# Reading the interface between a nanobody and a flavodoxin-like protein

The starting design is a nanobody that sits against a loop-rich face of its target, a flavodoxin-like domain-containing protein from Thermoprotei, using all three CDRs and part of its framework. Every structure and binding outcome here comes from computation, not measurement.

Target sequence: MPKLKKIILVTATHHPYHNLWSKLAEEIASKHNVELEVKHEDYVFLIEHGDTDEYGMAWVPQILAEFDDGTIKVLLSQLPLNEALQPDAEKAIEIMTEKIKKYEGKS

Starting nanobody: QLQLVESGGGLVQAGGSMRLSCAASGFTGILQAGWHRQAPGKQRELVAKILGGLITYDDSVKGRFTISRDNTKNTVYLQMNSLKVEDTAVYYCAARDYSDPTNRLYWGQGTQVTVSS

The two are predicted to dock like this:
Amino acid sequence: MPKLKKIILVTATHHPYHNLWSKLAEEIASKHNVELEVKHEDYVFLIEHGDTDEYGMAWVPQILAEFDDGTIKVLLSQLPLNEALQPDAEKAIEIMTEKIKKYEGKS
Amino acid sequence: QLQLVESGGGLVQAGGSMRLSCAASGFTGILQAGWHRQAPGKQRELVAKILGGLITYDDSVKGRFTISRDNTKNTVYLQMNSLKVEDTAVYYCAARDYSDPTNRLYWGQGTQVTVSS
Repeated sequence: MPKLKKIILVTATHHPYHNLWSKLAEEIASKHNVELEVKHEDYVFLIEHGDTDEYGMAWVPQILAEFDDGTIKVLLSQLPLNEALQPDAEKAIEIMTEKIKKYEGKS
Repeated sequence: QLQLVESGGGLVQAGGSMRLSCAASGFTGILQAGWHRQAPGKQRELVAKILGGLITYDDSVKGRFTISRDNTKNTVYLQMNSLKVEDTAVYYCAARDYSDPTNRLYWGQGTQVTVSS
């Protein structure tokens, strides 16, 4: 069964939500006791491993997981919003936790 | 209110040049942008995109079209040279804004480009 090896944050430091995405990435990495790697505007990496739209366009920020079998999966590419249309950090952690659990449950 | 407004389209002779502009009104900053086109009877297709420092073109326009942006004006451009009749289409600007936490793609209403032989 593949095990989570590291968390990868692809971001831009001038992005208005950079600090929130950094905290989310740090929290999910700490929760699973794995390292965090930060990449800056690495769109080549995101085109290969990240979420893209129907036109093949990638965006920042995104949080990805690398597993010990070498696979890389997207954990978060959009901030979930609460009913007040504000970013919901607790929901974001929940989404990423469930994706990690789901992938580690496959063999 | 966030919106994209294209300008610069019109009628041009084959072999000519035209520059399209896309003003990103209300954007904090352009995270990424692209130019798309839809010819009569065809699906909308990506023509050129700019993702940070990465620029990509559809093969049909490579070497003839240039995408660029001016961050001080929140504006994206498409310089079209050596125009062909098959370049005739409605051209649409699309962009993502740095301040949108959902990374939504915004679209302009389009500008007609007609290339006559």

Residues are numbered sequentially along each chain, without an antibody numbering scheme. CDR1 and CDR2 gather around the target's M57, with CDR2 also reaching Y43 on a helix. CDR3 spreads over the target's W59 and the loops bearing H14 to Y17 and S77 to L81, while framework residues H36 and W107 rest against the target's Y55.

## CDR3 and the target's loops

The binder's N103 lies against the target's W59 and hydrogen-bonds to the backbone of S77. What does the swap N103M do?

Result: Predicted affinity decreases sharply, and the nanobody can no longer be placed reliably. Methionine lacks asparagine's amide, so the likely cost is the bond to S77.

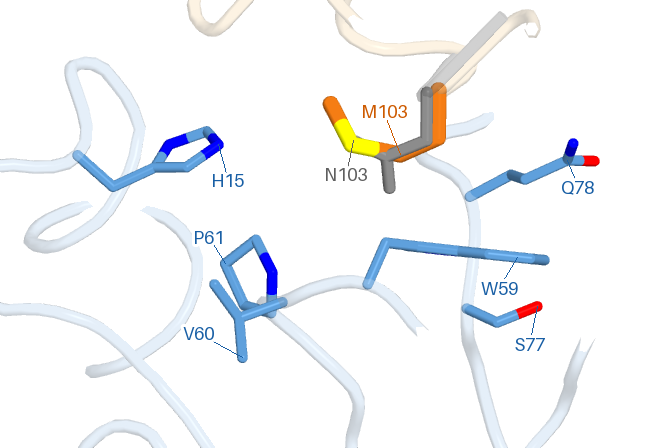
N103M near target W59, S77 and Q78, with the old side chain in gray, the new one in orange and the target's residues in blue. These views use one predicted model apiece and draw its polar contacts as dashes; some don't hold up in repeat predictions, and the text doesn't count them.

The binder's P101 nestles among the target's Y17, L79 and L81, with a backbone-to-backbone hydrogen bond to L79. How does P101T fare?

Result: The swap is predicted to be severely damaging, leaving no dependable binding mode. Proline's ring probably both fills this nonpolar patch and holds the loop in shape for the backbone bond.

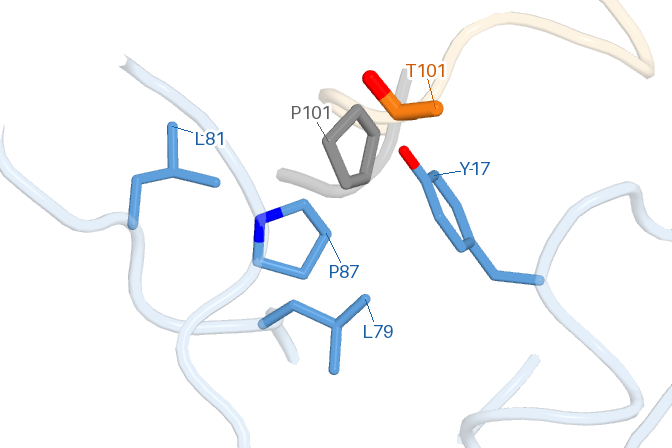
P101T beside target Y17, L79 and L81.

The binder's R96 forms a salt bridge with the target's D53 and leans on W59. What follows from R96I?

Result: The modelled interaction gets much weaker, and the nanobody's position becomes uncertain. Isoleucine gives up the charge, and its short, branched shape may offer little in return.

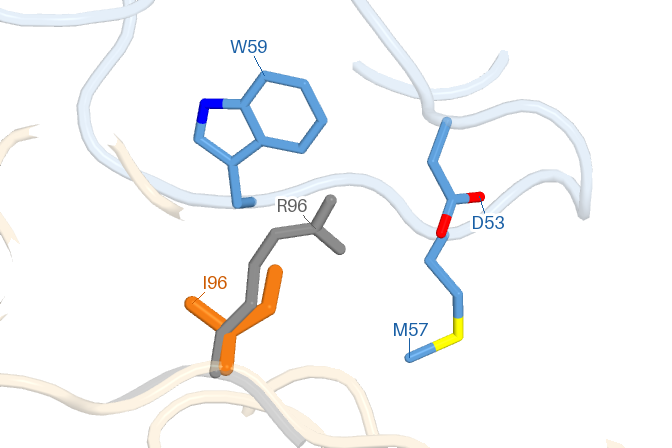
R96I beside target D53, M57 and W59.

## Around the target's M57 and Y43

In CDR2, L51 touches the target's Y43 and M57. What happens when L51F puts an aromatic ring there?

Result: The modelled interface deteriorates badly, with no trustworthy arrangement of the two chains. Phenylalanine is hydrophobic too, which suggests that size or shape is the difficulty.

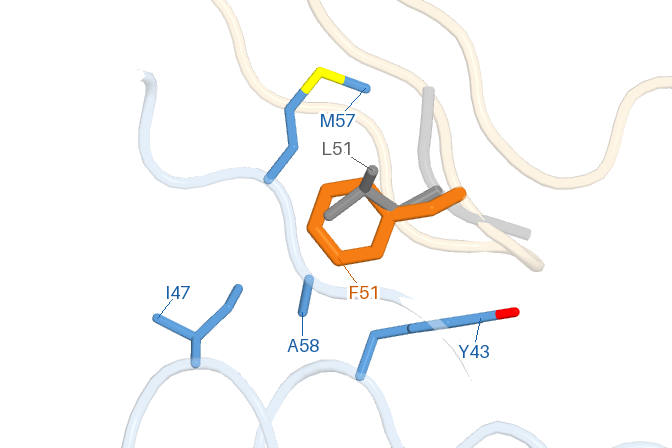
L51F among target Y43, I47, M57 and A58.

And R96A, which trims the binder's partner for target D53 and W59 to a methyl group?

Result: Predicted affinity falls steeply, and no clear binding mode emerges. Alanine cannot form the salt bridge and is probably too short to cover W59.

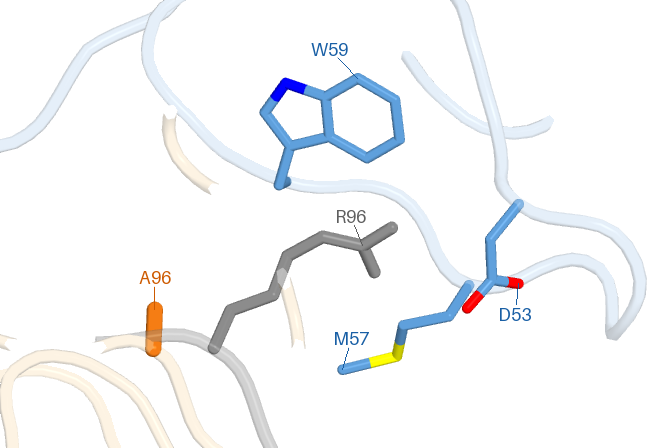
R96A beside target D53, M57 and W59.

What if L51R places a long, charged side chain where the binder's leucine meets target Y43 and M57?

Result: This is predicted to be highly damaging, and the complex is left poorly defined. A charge is presumably hard to accommodate between an aromatic ring and a methionine.

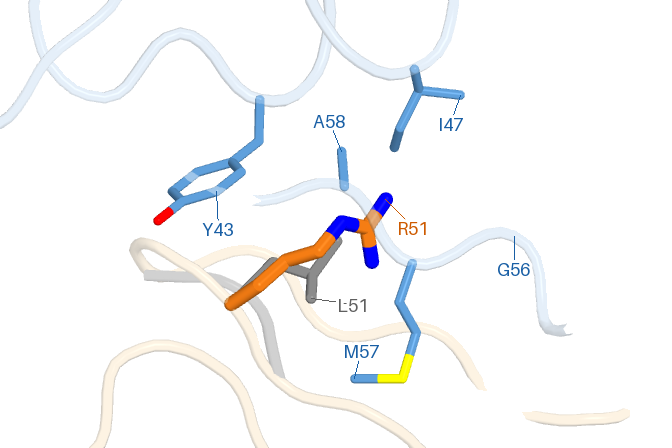
L51R laid onto the earlier design's pose, near target Y43, I47 and M57.

How does the same contact with target Y43 and M57 respond to the largest side chain, in L51W?

Result: The modelled interaction becomes far weaker, without a reliable placement. Like phenylalanine, tryptophan may be too bulky for the space leucine occupies.

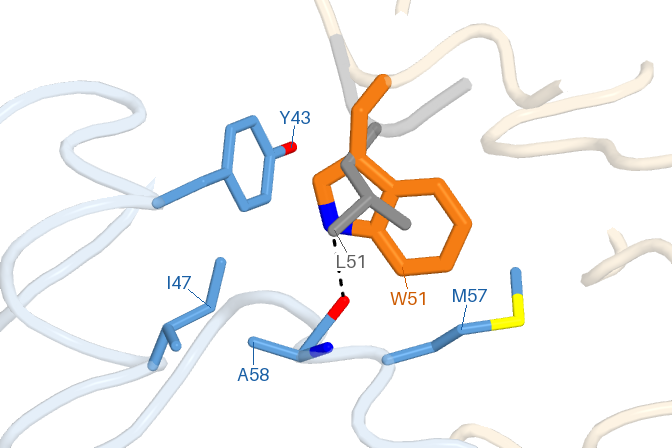
L51W among target Y43, I47, M57 and A58.

Next door, the binder's G52 only grazes the target's E41 and Y43. What does adding a side chain through G52H bring?

Result: A large decrease in predicted affinity, with the binding geometry in doubt. There may be no room for histidine, or the CDR2 turn may need glycine's backbone freedom. The starting design remains the running best.

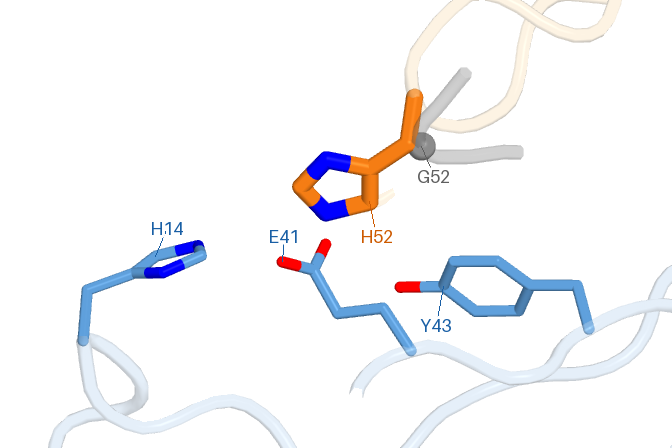
G52H near target H14, E41 and Y43.

## Where CDR3 and CDR1 meet the target

The binder's T102 touches the target's L81 and hydrogen-bonds through its own backbone to Q78. What comes of T102L?

Result: Predicted affinity increases, and this design becomes the running best. L102 keeps both contacts, while the binder's L51 picks up the target's I47. A backbone bond can survive a change of side chain, and leucine is plausibly a better nonpolar partner for L81 than threonine.

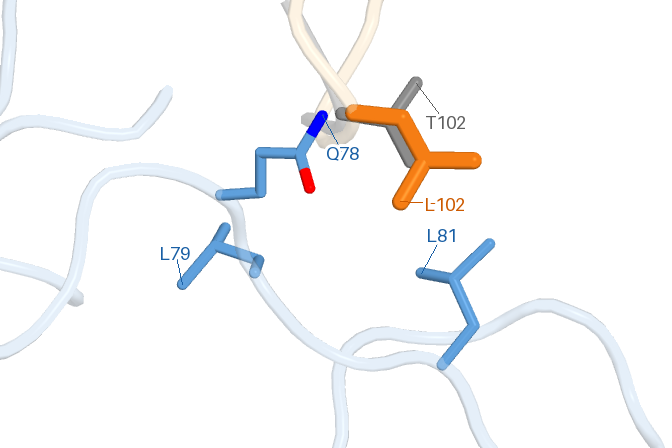
T102L beside target Q78, L79 and L81.

With T102L carried forward, consider L31 in CDR1, which lightly brushes the target's H15, Y43, W59 and V60. What does L31T do?

Result: The modelled interaction gets weaker. T31 retains only a faint touch on Y43, so leucine's loose contacts may together have provided useful nonpolar cover.

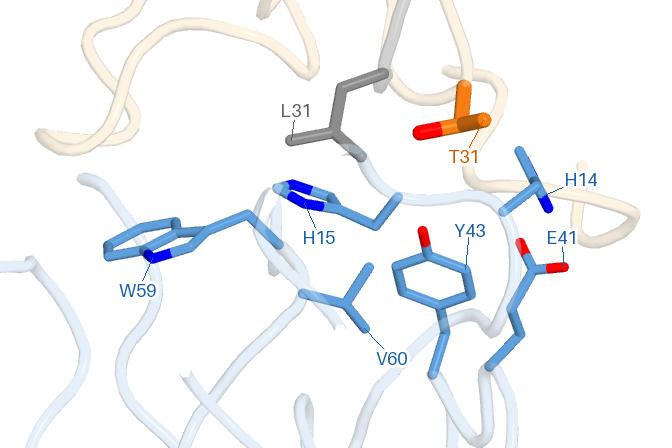
L31T near target H15, Y43, W59 and V60.

The binder's S99 makes only glancing contact with the target's Y17. How does the design fare with S99F?

Result: Predicted affinity decreases greatly. F99 settles against the target's P16, and the binder's Q32 reaches W59, but in CDR2, L51 loses target I47 and L54 loses target Y43. The ring may shift the whole nanobody, gaining a local contact at the expense of distant ones.

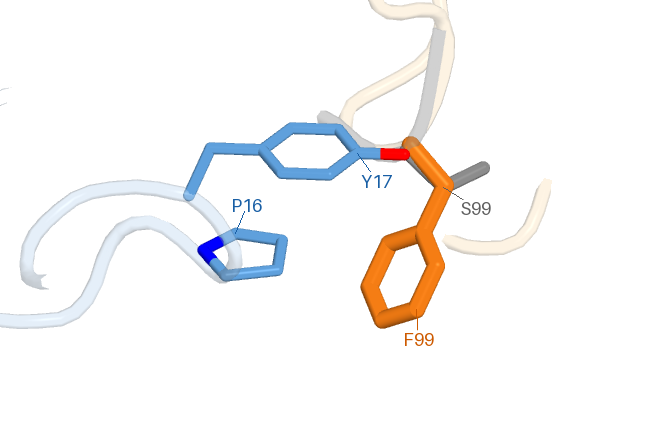
S99F beside target P16 and Y17.

In the running best, R96 lies along the target's D53 and W59 and keeps its salt bridge to D53. What about R96L?

Result: The swap is predicted to be tolerated, with about the same outcome, and it is not carried forward. L96 contacts target M57 and W59. The binder's Q32 gains a hydrogen bond to Y43 and contact with W59, and its K49 bonds to the backbone of target Y55. These gains may offset the lost salt bridge. Leucine may also fit where isoleucine and alanine do not, although those designs lack T102L, so the comparison is imperfect.

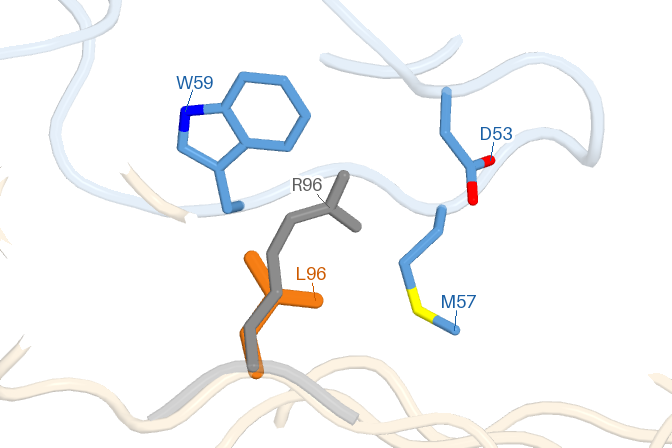
R96L beside target D53, M57 and W59.

## The target's M57 to V60 loop and its neighbours

In the running best, Q32 of CDR1 rests on the target's M57. What happens when Q32E exchanges its amide for a carboxylate?

Result: The modelled interface improves greatly, and the running best now carries Q32E/T102L. E32 lies against the target's Y43 and W59, with hydrogen bonds to Y43 and the backbone of V60. A carboxylate accepts hydrogen bonds at both oxygens, which probably suits a tyrosine hydroxyl and a backbone NH. The gain comes even though the binder's Y98 loses its bond and contact with target H14, and R96 sits less snugly against D53 while keeping the salt bridge.

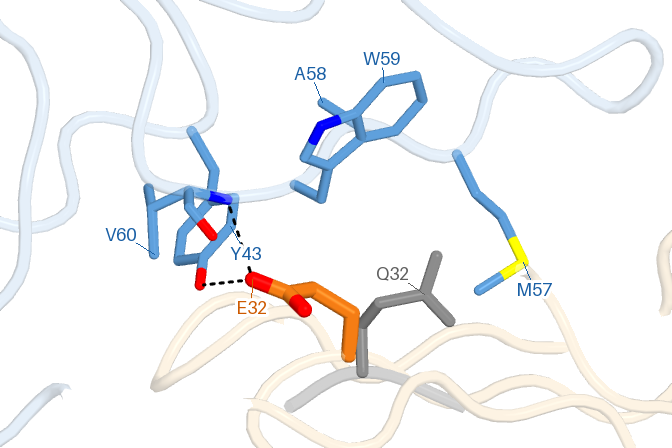
Q32E among target Y43, M57, W59 and V60.

The binder's E32 now links target Y43, W59 and V60. What does the shorter, neutral side chain of E32N do?

Result: Predicted affinity decreases. N32 touches M57 and bonds to the backbone of A58, as glutamine does in the starting design. Being polar is apparently not enough to reproduce glutamate's link between Y43 and V60.

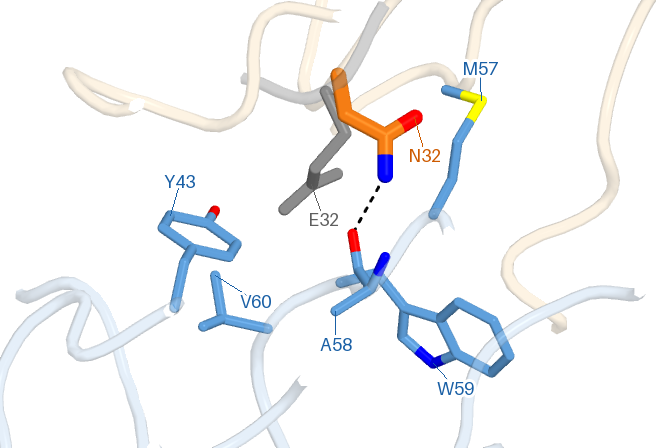
E32N among target Y43, M57, A58 and V60.

The binder's L51 still meets target Y43 and M57. How does L51W behave alongside Q32E/T102L?

Result: Once again it is predicted to be very damaging, and no convincing complex forms in the model. Gains elsewhere do not seem to make room for tryptophan.

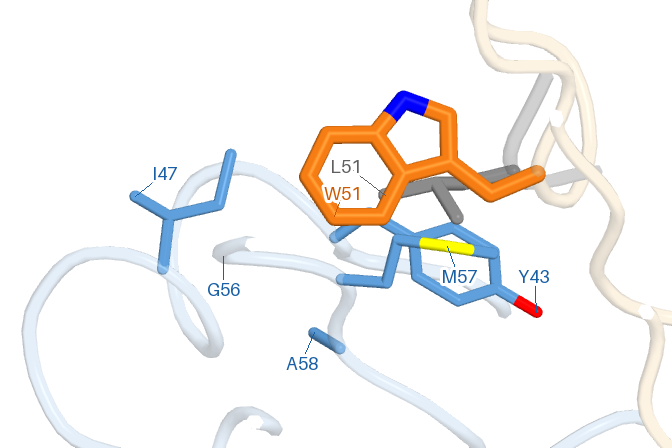
L51W near target Y43, I47, G56 and M57.

The binder's N103 still contacts target W59 and bonds to the backbone of S77. What about N103L, similar in size but nonpolar?

Result: The modelled interaction weakens drastically, and the nanobody has no well-defined position. With methionine faring as poorly, the likeliest reading is that this site needs the amide's hydrogen bond.

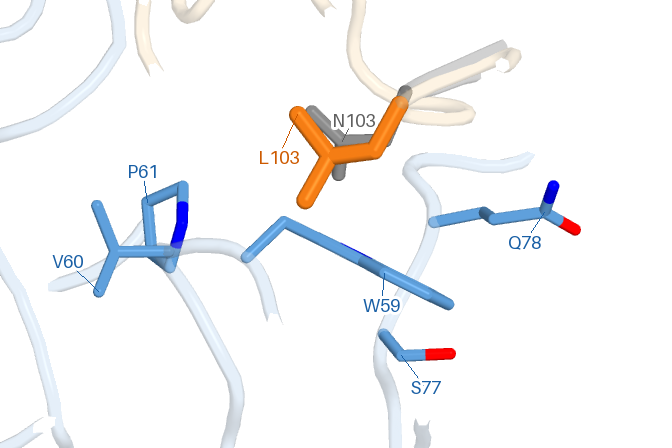
N103L laid onto the earlier design's pose, near target W59, S77 and Q78.

L51I moves the branch point of the binder side chain that touches target Y43 and M57. What is the effect?

Result: Predicted affinity drops a long way. I51 still touches both residues, the binder's Y98 regains its bond and contact with target H14, and its L105 reaches M57. The contacts do not explain the loss.

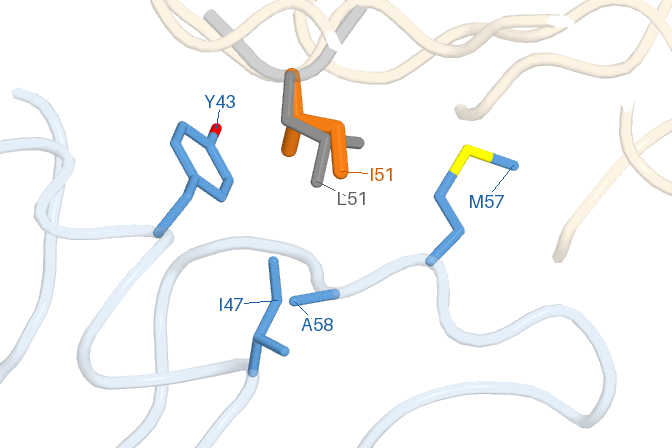
L51I among target Y43, I47, M57 and A58.

In CDR1, A33 is just within reach of the target's M57. What does enlarging it with A33L do?

Result: The modelled interface deteriorates severely, leaving the binding mode unresolved. Leucine may crowd M57 or the nanobody's own neighbouring side chains, since a light contact need not mean spare room.

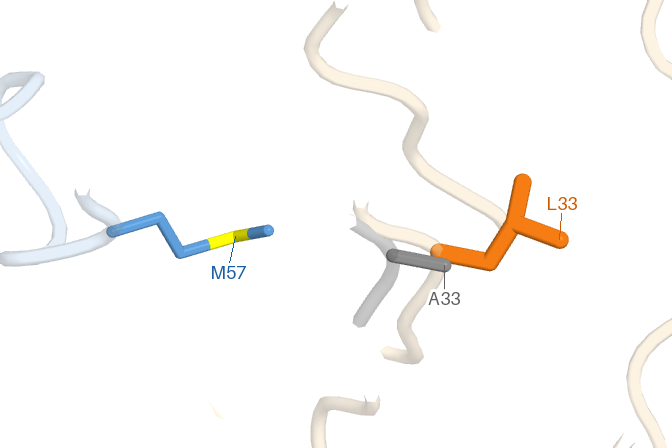
A33L laid onto the earlier design's pose, beside target M57.

The binder's E32 both lies against target Y43 and W59 and hydrogen-bonds to Y43 and V60. How does the nonpolar swap E32L fare?

Result: The modelled interaction gets far weaker. L32 contacts Y43, A58 and W59 but makes neither hydrogen bond. Elsewhere the binder's R96 and L105 gain contact with target D53 and Y55 respectively, while its L54 loses target V44. Since the aromatic contacts survive, glutamate's advantage probably lies in its hydrogen bonds.

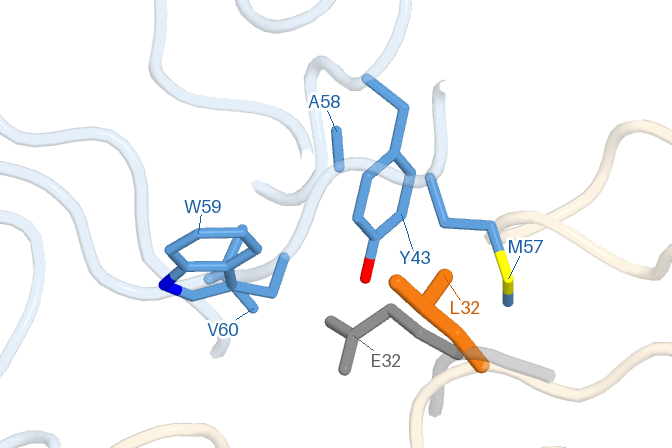
E32L among target Y43, A58, W59 and V60.

## The whole interface

The best design overall is Q32E/T102L, with a predicted affinity far above that of the starting nanobody.

Final sequence: QLQLVESGGGLVQAGGSMRLSCAASGFTGILEAGWHRQAPGKQRELVAKILGGLITYDDSVKGRFTISRDNTKNTVYLQMNSLKVEDTAVYYCAARDYSDPLNRLYWGQGTQVTVSS

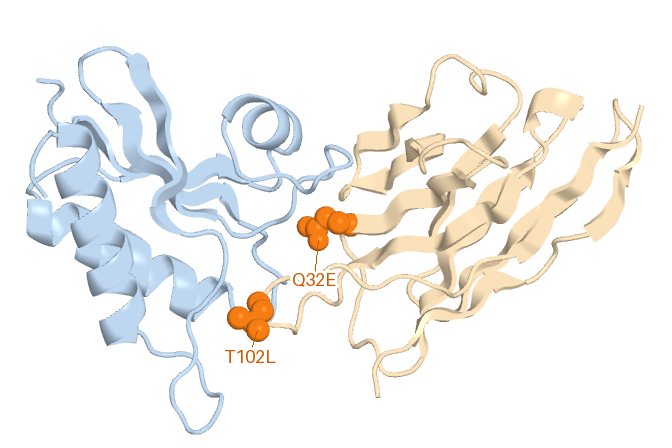
The whole final complex, with the target in pale blue, the binder in pale orange and the side chains changed by Q32E/T102L as orange spheres.

So what does this target want from a binder? In CDR1, the predictions favor glutamate at 32, hydrogen-bonded to the target's Y43 and V60 backbone, over either amide or leucine. Beside it they favor leucine at 31 and a small residue at 33. In CDR2 they favor glycine at 52 and specifically leucine at 51, against target Y43 and M57.

In CDR3, they favor proline at 101 and leucine at 102 for the nonpolar patch around target L79 and L81, followed by asparagine at 103 to bond to the backbone of S77. Position 96 can meet target W59 with either arginine, which also pairs with D53, or leucine, at least alongside T102L. The binder's H36, K49, L54, Y98 and W107 also carry the modelled interface, though no swap tests them.

The predictions argue against aromatic residues, arginine or even isoleucine at 51, added bulk at 33, 52 or 99, threonine at 31 or 101, and alanine or isoleucine at 96. They also disfavor nonpolar replacements at 32 and 103, where the binder's side chains hydrogen-bond to the target's backbone.